The binder in this study covered a patch of RsmD, a bacterial methyltransferase that acts on 16S ribosomal RNA. The patch is made of an arginine-rich helix, the loop after it and a neighboring strand, so it offers positive charge, some nonpolar surface and exposed backbone.

The target sequence: MRIVGGALGGRPLVAPKGRETRPTTDRTRESLFNILTHRADLSLEGARILDLFAGSGALGFEAISRGGAFCLFVDIAAGARGAIRENQMALGLAGRTRLHRRSATALGPKPSGMGPPFDLAFLDPPYGEGFVAPALDALRSGQWMATGALVVAEMAQTDETPQVTGYALDDERRFGDTKIVFLIVEEGL

The starting binder, a 63-residue minibinder that met the target mainly through two helices: MIHFPEALDDFADRAYERLAYRAMARMARGEFPDSDEATRWVRRRFRRAIRREARRRGIELDD

Computed backbone of the complex, before any changes:
């Protein structure tokens, strides 16, 4: 597993230790970031990134490599947090990233010390657990995201696209057994 | 890189988060020239904190 592009392109990433390894995602991550860098409504340069269900942190680290200013990684699993810590230290990013032990479905309010709301969020929960909608609700209720921010949710290709208050479906792309849903954060209704 | 047993996971989480927060604050005050130096500081302090806590608990670490 490696960072694909940007200033840290080619740098290795350690994966969480676990019972199951899924080598897969360098090509998919490359495709995703090609889409993101060509959007007129998002600039990765200077972006504040939130990586929920972060795993190794690959999505957040990729965004940092491509010009992101800050990333908060969130994962409840000790293995994931260990991998993210190792990657933060190996990449020289401990002063530009933070790591929280939180459930992404129960974030609570954004802490005052966390700075401005986030511009981009990745949601990559375990499939089949129904975590996408509750995580979207937690982001809204906690005021984590700026109005007009982009939320990128990965799910099984067979999962229903979530319809959650405060988000507009912008796009949906299919990648093998997965789909990626692009949601825009609306002003609070 | 430091390896430690699961018994130290909660300590490691708190220690790392505190050190990363302090590193960001020190960077904002100009006390590090860049993120690489801030990260080296965090890494050294984190390893030291883990070794100290392991010794306090009588836990043997792989070196």
């Amino acid at each position: 597993m490696r960072i694909v592009g940007g200033a840290l392109g080619g740098r290795p990433l350690v994966a969480p230790k676990g019972r199951e390894t899924r080598p897969t995602t360098d090509r998919t991550r490359e495709s995703l970031f090609n889409i993101l860098t060509h959007r007129a409504d998002l600039s990765l340069e200077g972006a504040r990134i939130l990586d929920l269900f972060a795993g190794s942190g690959a999505l957040g680290f990729e965004a940092i490599s491509r010009g992101g200013a800050f990333c908060l990684f969130v994962d409840i699993a000790a293995g994931a947090r260990g991998a993210i810590r190792e990657n933060q230290m190996a990449l020289g990013l401990a002063g530009r990233t933070r790591l929280h032990r939180r459930s992404a479905t129960a974030l609570g309010p954004k802490p005052s010390g966390m700075g401005p709301p986030f511009d981009l969020a990745f949601l990559d929960p375990p499939y089949g657990e129904g975590f996408v909608a509750p995580a979207l609700d937690a982001l809204r209720s906690g005021q984590w995201m700026a109005t007009g921010a982009l939320v990128v949710a990965e799910m099984a290709q067979t999962d229903e696209t979530p319809q959650v208050t405060g988000y507009a479906l912008d796009d949906e792309r299919r990648f093998g057994d997965t789909k990626i849903v692009f949601l825009i954060v609306e002003e609070g209704l | 890189m430091i390896h430690f047993p699961e018994a130290l996971d909660d300590f490691a989480d708190r220690a790392y988060e505190r050190l990363a927060y302090r590193a960001m604050a020190r960077m904002a005050r100009g006390e590090f020239p860049d993120s690489d130096e801030a990260t080296r500081w965090v890494r050294r302090r984190f390893r030291r904190a883990i070794r100290r806590e392991a010794r306090r608990r009588g836990i043997e670490l792989d070196d």

Structures and outcomes here were all computed, so every verdict reflects a prediction and none a measured affinity. A script chose the mutations, always in the binder, and each variant was compared with the template, the best design up to that point.

## Variant 1: positions 17 and 35

This variant had asparagine in place of Glu17 and valine in place of Ser35. Glu17 had formed a salt bridge with the target's Arg98 and a hydrogen bond with His100, while Ser35 had hydrogen-bonded to the backbone of Gly92. Predicted affinity fell sharply, and the binder could not be placed reliably. Losing either the charge or the hydroxyl may have been responsible.

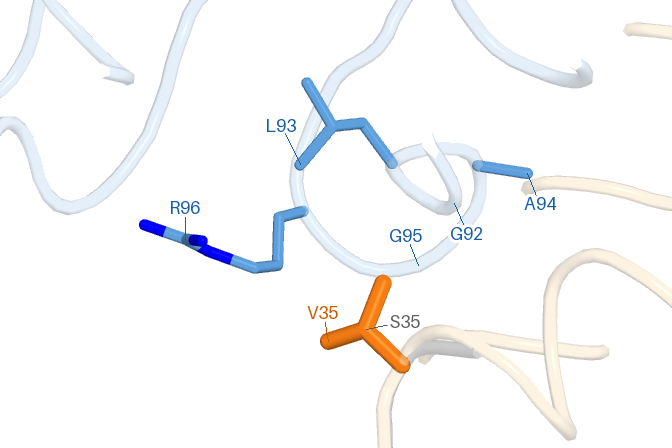
Valine in place of Ser35, overlaid on the template's pose near target residues Gly92 to Arg96, with the old side chain gray, the new one orange and the target blue. Only one of the repeated predictions is pictured each time, with dashes for its possible hydrogen bonds; the text counts only contacts that most of the models share.

## Variant 2: positions 13 and 43

Next came threonine in place of Asp13, which had paired with the target's Arg81, Arg85 and Arg101, and tyrosine in place of Arg43, which had touched its Met89. The modelled interface deteriorated badly, leaving no dependable pose. Removing an acid from an arginine cluster is a plausible cause, though the mutations were not separated.

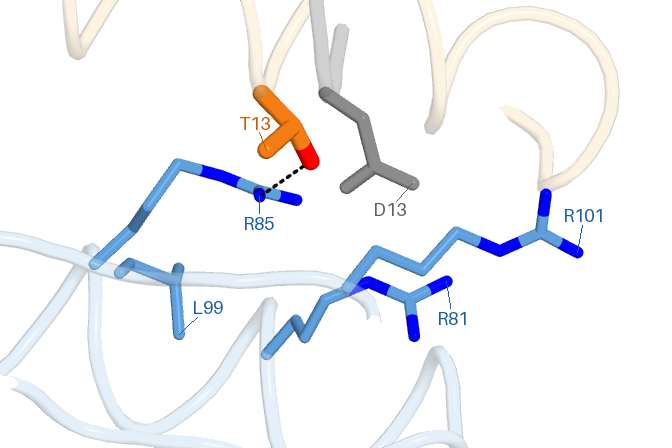
Threonine in place of Asp13, with the target's Arg81, Arg85 and Arg101.

## Variant 3: position 16

Here the mutation was tryptophan in place of Tyr16, which had rested against the target's Arg85, Gln88 and Met89 and hydrogen-bonded to Gln88. Predicted affinity fell. Tryptophan kept those contacts and also reached Ala94 and Leu99, so the contacts do not explain the decline.

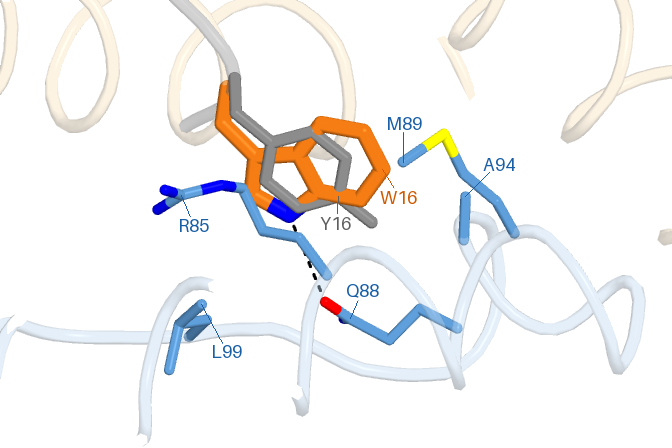
Tryptophan in place of Tyr16, among the target's Arg85, Gln88, Met89, Ala94 and Leu99.

## Variant 4: positions 1 and 35

Lysine in place of Met1, which had lain against the target's Glu86, accompanied proline in place of Ser35, the partner of its Gly92. A steep fall in predicted affinity followed, with no trustworthy pose. Proline lacks serine's hydroxyl and constrains the backbone, but lysine may share the blame.

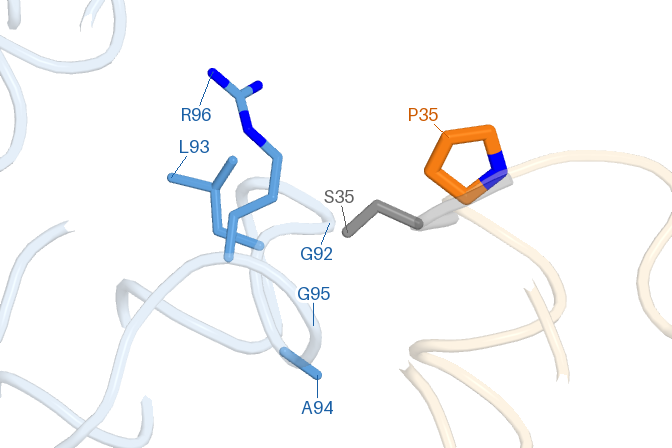
Proline in place of Ser35, beside target residues Gly92 to Arg96.

## Variant 5: positions 13 and 17

Isoleucine in place of Asp13 and tyrosine in place of Glu17 changed the acids facing the target's arginine cluster and Arg98. The modelled interface deteriorated severely, and the binder's placement became uncertain. Neutral side chains probably suited this positive surface less well.

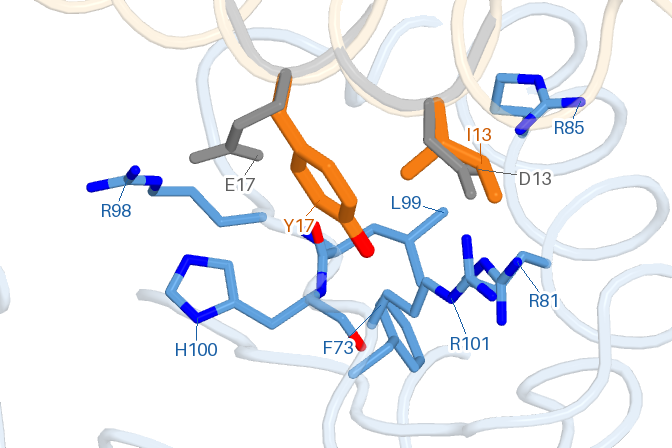
Isoleucine in place of Asp13 and tyrosine in place of Glu17, overlaid on the template's pose near the target's Arg81, Arg85, Arg98 and Arg101.

## Variant 6: positions 16 and 42

This variant carried phenylalanine in place of both Tyr16, hydrogen-bonded to the target's Gln88, and Val42, which had touched its Ala94. Predicted affinity dropped a long way, and no convincing pose emerged. Crowding at position 42 or the missing hydroxyl at 16 could have contributed.

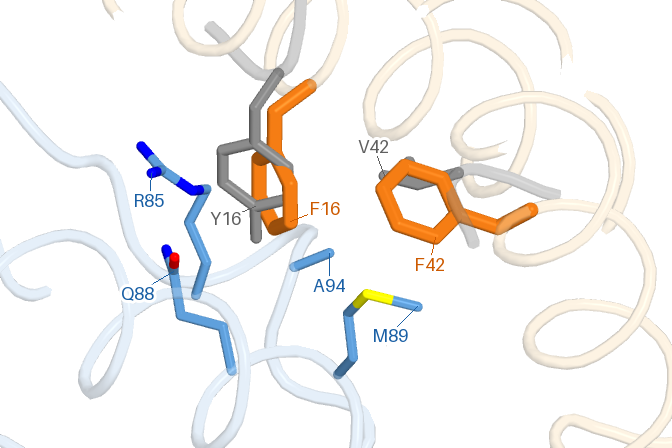
Phenylalanine in place of Tyr16 and Val42, near the target's Arg85, Gln88, Met89 and Ala94.

## Variant 7: positions 35 and 39

Aspartate in place of Ser35 came with histidine in place of Thr39. Both old residues had hydrogen-bonded to the target loop's backbone, Ser35 at Gly92 and Thr39 at Gly92, Leu93 and Ala94. The modelled interface deteriorated greatly, with no reliable placement. Such a close approach to backbone may leave little room for a charge or a ring.

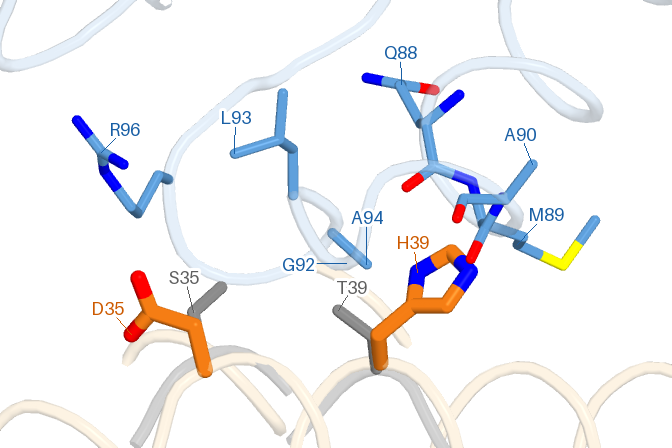
Aspartate in place of Ser35 and histidine in place of Thr39, overlaid on the template's pose at the target's Gly92, Leu93 and Ala94.

## Variant 8: positions 2 and 47

The mutations were tryptophan in place of Ile2 and tyrosine in place of Arg47, neither of which had made lasting contact with the target. Predicted affinity rose, and this became the template. Trp2 settled against the target's Val14, Gly82, Ala83 and Glu86, while Tyr47 hydrogen-bonded to Glu86 and leaned on Met89. The binder's Arg43 also paired with Glu86, which Met1 no longer touched. Either ring may have helped by covering additional surface.

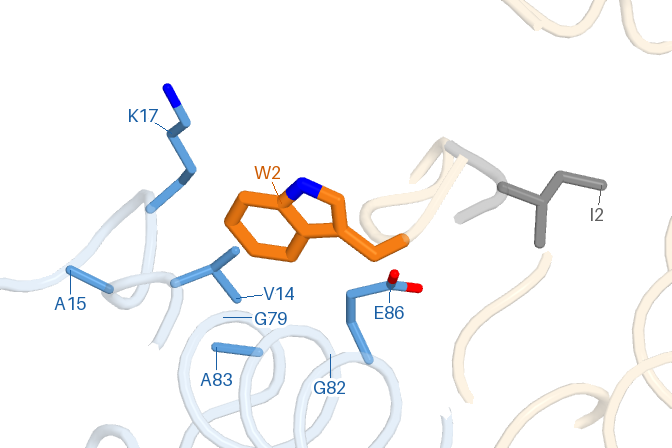
Tryptophan in place of Ile2, with the old binder overlaid on the new pose, near the target's Val14, Gly82, Ala83 and Glu86.

## Variant 9: position 35

Glutamate in place of Ser35 changed the residue that touched the target's Gly92 and Arg96. The modelled interface deteriorated. Glutamate bonded to the backbone of Gly95 instead of Gly92, and the binder's Thr39 and Val42 lost contacts with the same loop. Serine's short reach probably fitted better.

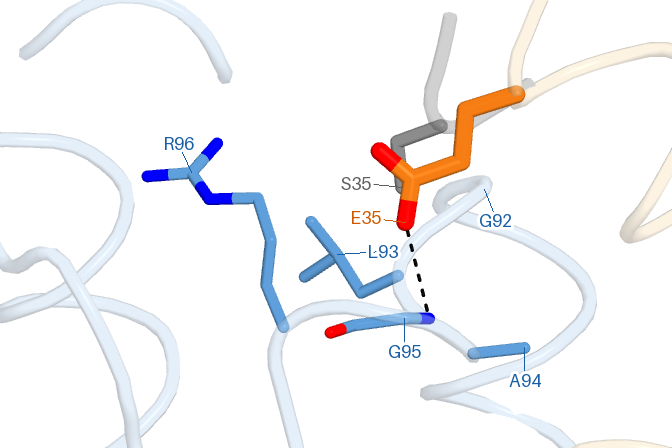
Glutamate in place of Ser35, beside the target's Gly92, Gly95 and Arg96.

## Variant 10: positions 20 and 43

This variant put lysine in place of both Ala20, which had grazed the target's Ala94, and Arg43, now paired with its Glu86. Predicted affinity fell heavily. Lys20 bonded to target backbone at Ala94 and Thr97 but brought positive charge close to Arg98, which lost its salt bridge with the binder's Glu17. Lys43 did not pair with Glu86. Repulsion and lost salt bridges likely outweighed the gains.

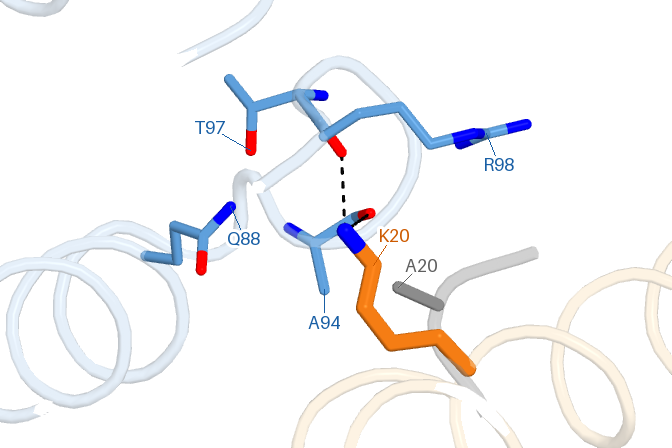
Lysine in place of Ala20, near the target's Ala94, Thr97 and Arg98.

## Variant 11: positions 23 and 47

Isoleucine in place of Ala23, which had no regular target contact, joined aspartate in place of Tyr47, the partner of the target's Glu86 and Met89. Down went the predicted affinity. Ile23 only brushed the target loop, Asp47 held no contact, and Trp2 lost the target's Val14 and Ala83. An acid near Glu86 may have been unfavorable.

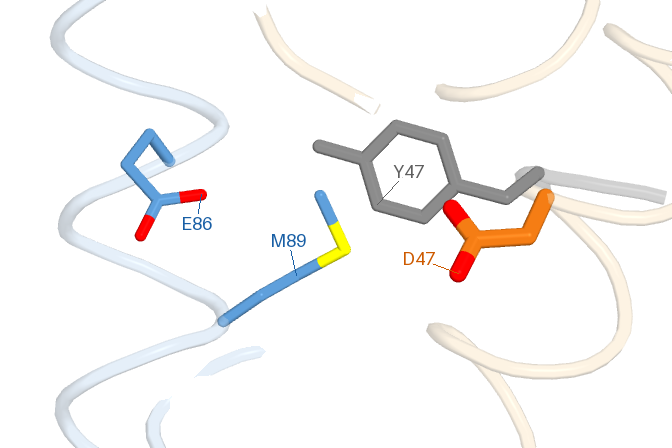
Aspartate in place of Tyr47, with the target's Glu86 and Met89.

## Variant 12: positions 4 and 43

Tyrosine in place of Phe4, which had skimmed the target's Arg85, was combined with glutamate in place of Arg43, the partner of its Glu86. The modelled interface deteriorated markedly. Tyr4 hydrogen-bonded to Arg85, but both position 43 and the binder's Tyr47 lost their bonds to Glu86. The charge reversal was the likelier cause.

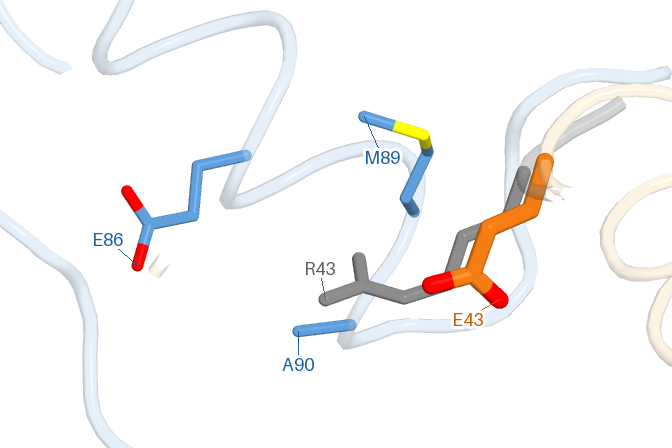
Glutamate in place of Arg43, near the target's Glu86 and Met89.

## Variant 13: position 39

Serine in place of Thr39 removed a methyl group from a residue lying against the target's Met89, Gly92 and Ala94. The modelled interface improved, giving a new template. Serine kept the backbone hydrogen bonds, the binder's Val42 reached Met89, and its Asp9 paired with the target's Arg81 and Arg101, although Asp13 let go of Arg101. The smaller residue may have let the helix sit more comfortably.

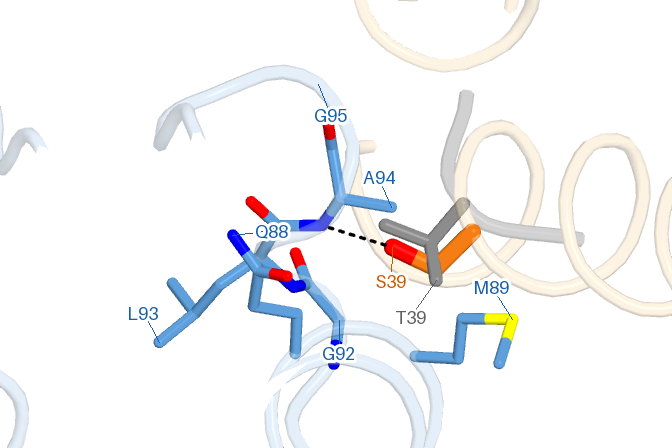
Serine in place of Thr39, beside the target's Met89, Gly92, Leu93 and Ala94.

## Variant 14: position 17

Proline in place of Glu17 altered the helix residue paired with the target's Arg98. Predicted affinity declined. Proline made no sustained contact, and besides leaving Arg98 without that partner, it probably strained the binder's helix.

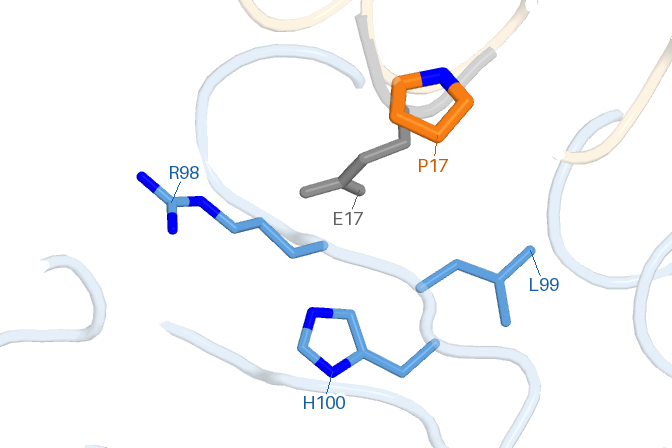
Proline in place of Glu17, near the target's Arg98, Leu99 and His100.

## Variant 15: positions 17 and 47

Aspartate in place of Glu17, facing the target's Arg98, came with serine in place of Tyr47, which had touched its Glu86 and Met89. Predicted affinity held about level, and the template was kept. Asp17 preserved the salt bridge, while Ser47 lost tyrosine's contacts, suggesting that this ring was dispensable.

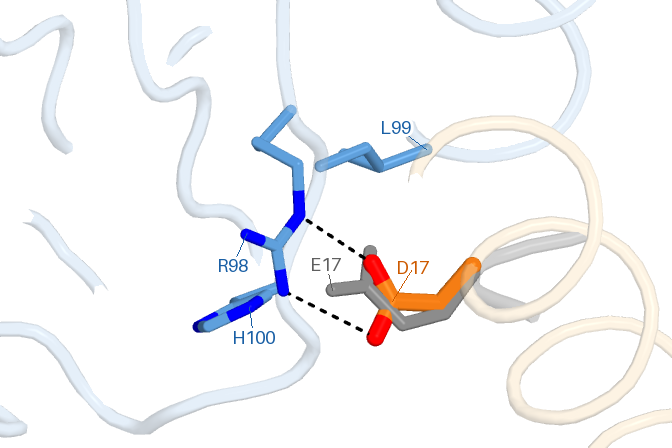
Aspartate in place of Glu17, with the target's Arg98 and His100.

## Variant 16: position 23

Methionine in place of Ala23 lengthened a side chain that had just grazed the target's Gly95. The modelled interface was essentially unchanged, so the template stayed. Met23 reached the target's Ala94 as the binder's Val42 lost it, perhaps an even trade.

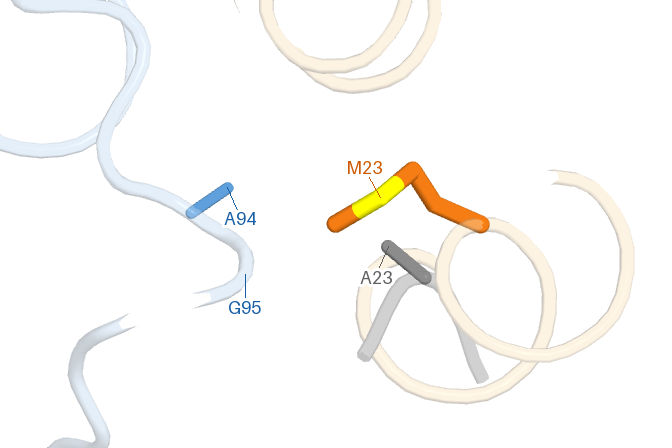
Methionine in place of Ala23, beside the target's Ala94 and Gly95.

## Variant 17: positions 2 and 43

This variant had phenylalanine in place of both Trp2, nestled against the target's Val14, Gly82, Ala83 and Glu86, and Arg43, paired with Glu86. Predicted affinity plunged. Phe2 only brushed Glu86, while Phe43 lay against the target's Arg85, Gln88, Met89 and Ala94, and the binder's Tyr16 and Ser39 lost Met89. The smaller ring, the missing charge and this rearrangement could all have mattered.

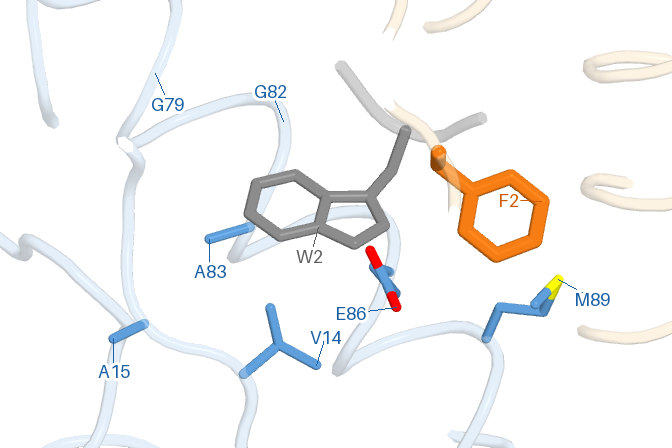
Phenylalanine in place of Trp2, near the target's Val14, Gly82, Ala83 and Glu86.

## Variant 18: positions 20 and 23

Tyrosine in place of Ala20 accompanied methionine in place of Ala23. Both alanines had lightly touched the target's Gly95, and Ala20 also its Ala94. Predicted affinity rose, and both mutations were kept. Tyr20 lay against the target's Arg98, Met23 covered Ala94 and Gly95, and the binder's Tyr21 hydrogen-bonded to Arg98. Meanwhile, Glu17 lost its salt bridge and Tyr16 left the target's Gln88. Since Met23 alone had made little difference, Tyr20 probably drove the gain, alone or with methionine's help.

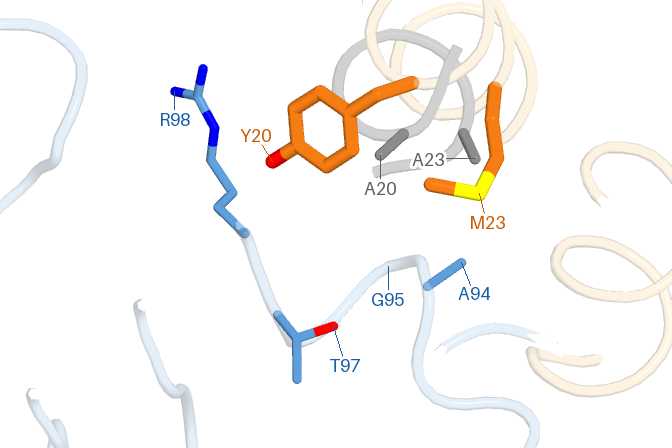
Tyrosine in place of Ala20 and methionine in place of Ala23, with the target's Ala94, Gly95 and Arg98.

## What the target wants

Variant 18 was the best design, carrying Trp2, Tyr20, Met23, Ser39 and Tyr47. Its interface was modelled with confidence, and its predicted affinity was far above the start's.

The final sequence: MWHFPEALDDFADRAYERLYYRMMARMARGEFPDSDEASRWVRRRFYRAIRREARRRGIELDD

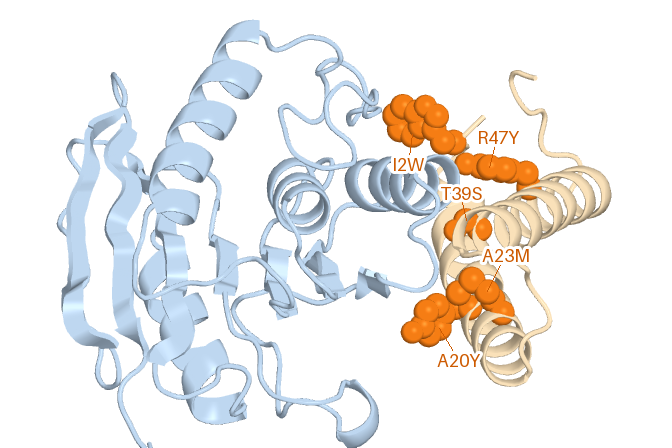
The final complex, with the target pale blue, the binder pale orange and side chains that differ from the start as orange spheres.

The predictions favor acids at binder positions 9, 10 and 13, facing the target's Arg81, Arg85 and Arg101, and small hydroxyl residues at 35 and 39, against the backbone of Gly92 to Ala94. They favor surrounding the target's Met89 with Tyr16, Val42, Phe46 and Arg43, whose charge also meets Glu86. Tryptophan suited position 2, by the target's Val14 to Pro16, and tyrosine suited position 20, against Arg98. Positions 23 and 47 appeared more forgiving.

They argue against proline at 17, tryptophan at 16, larger residues at 35, positive charge beside the target's Arg98 and acids near its Glu86. Every variant that replaced the binder's Asp13 or Arg43 fared far worse, although each carried a second mutation, so those warnings remain inferences.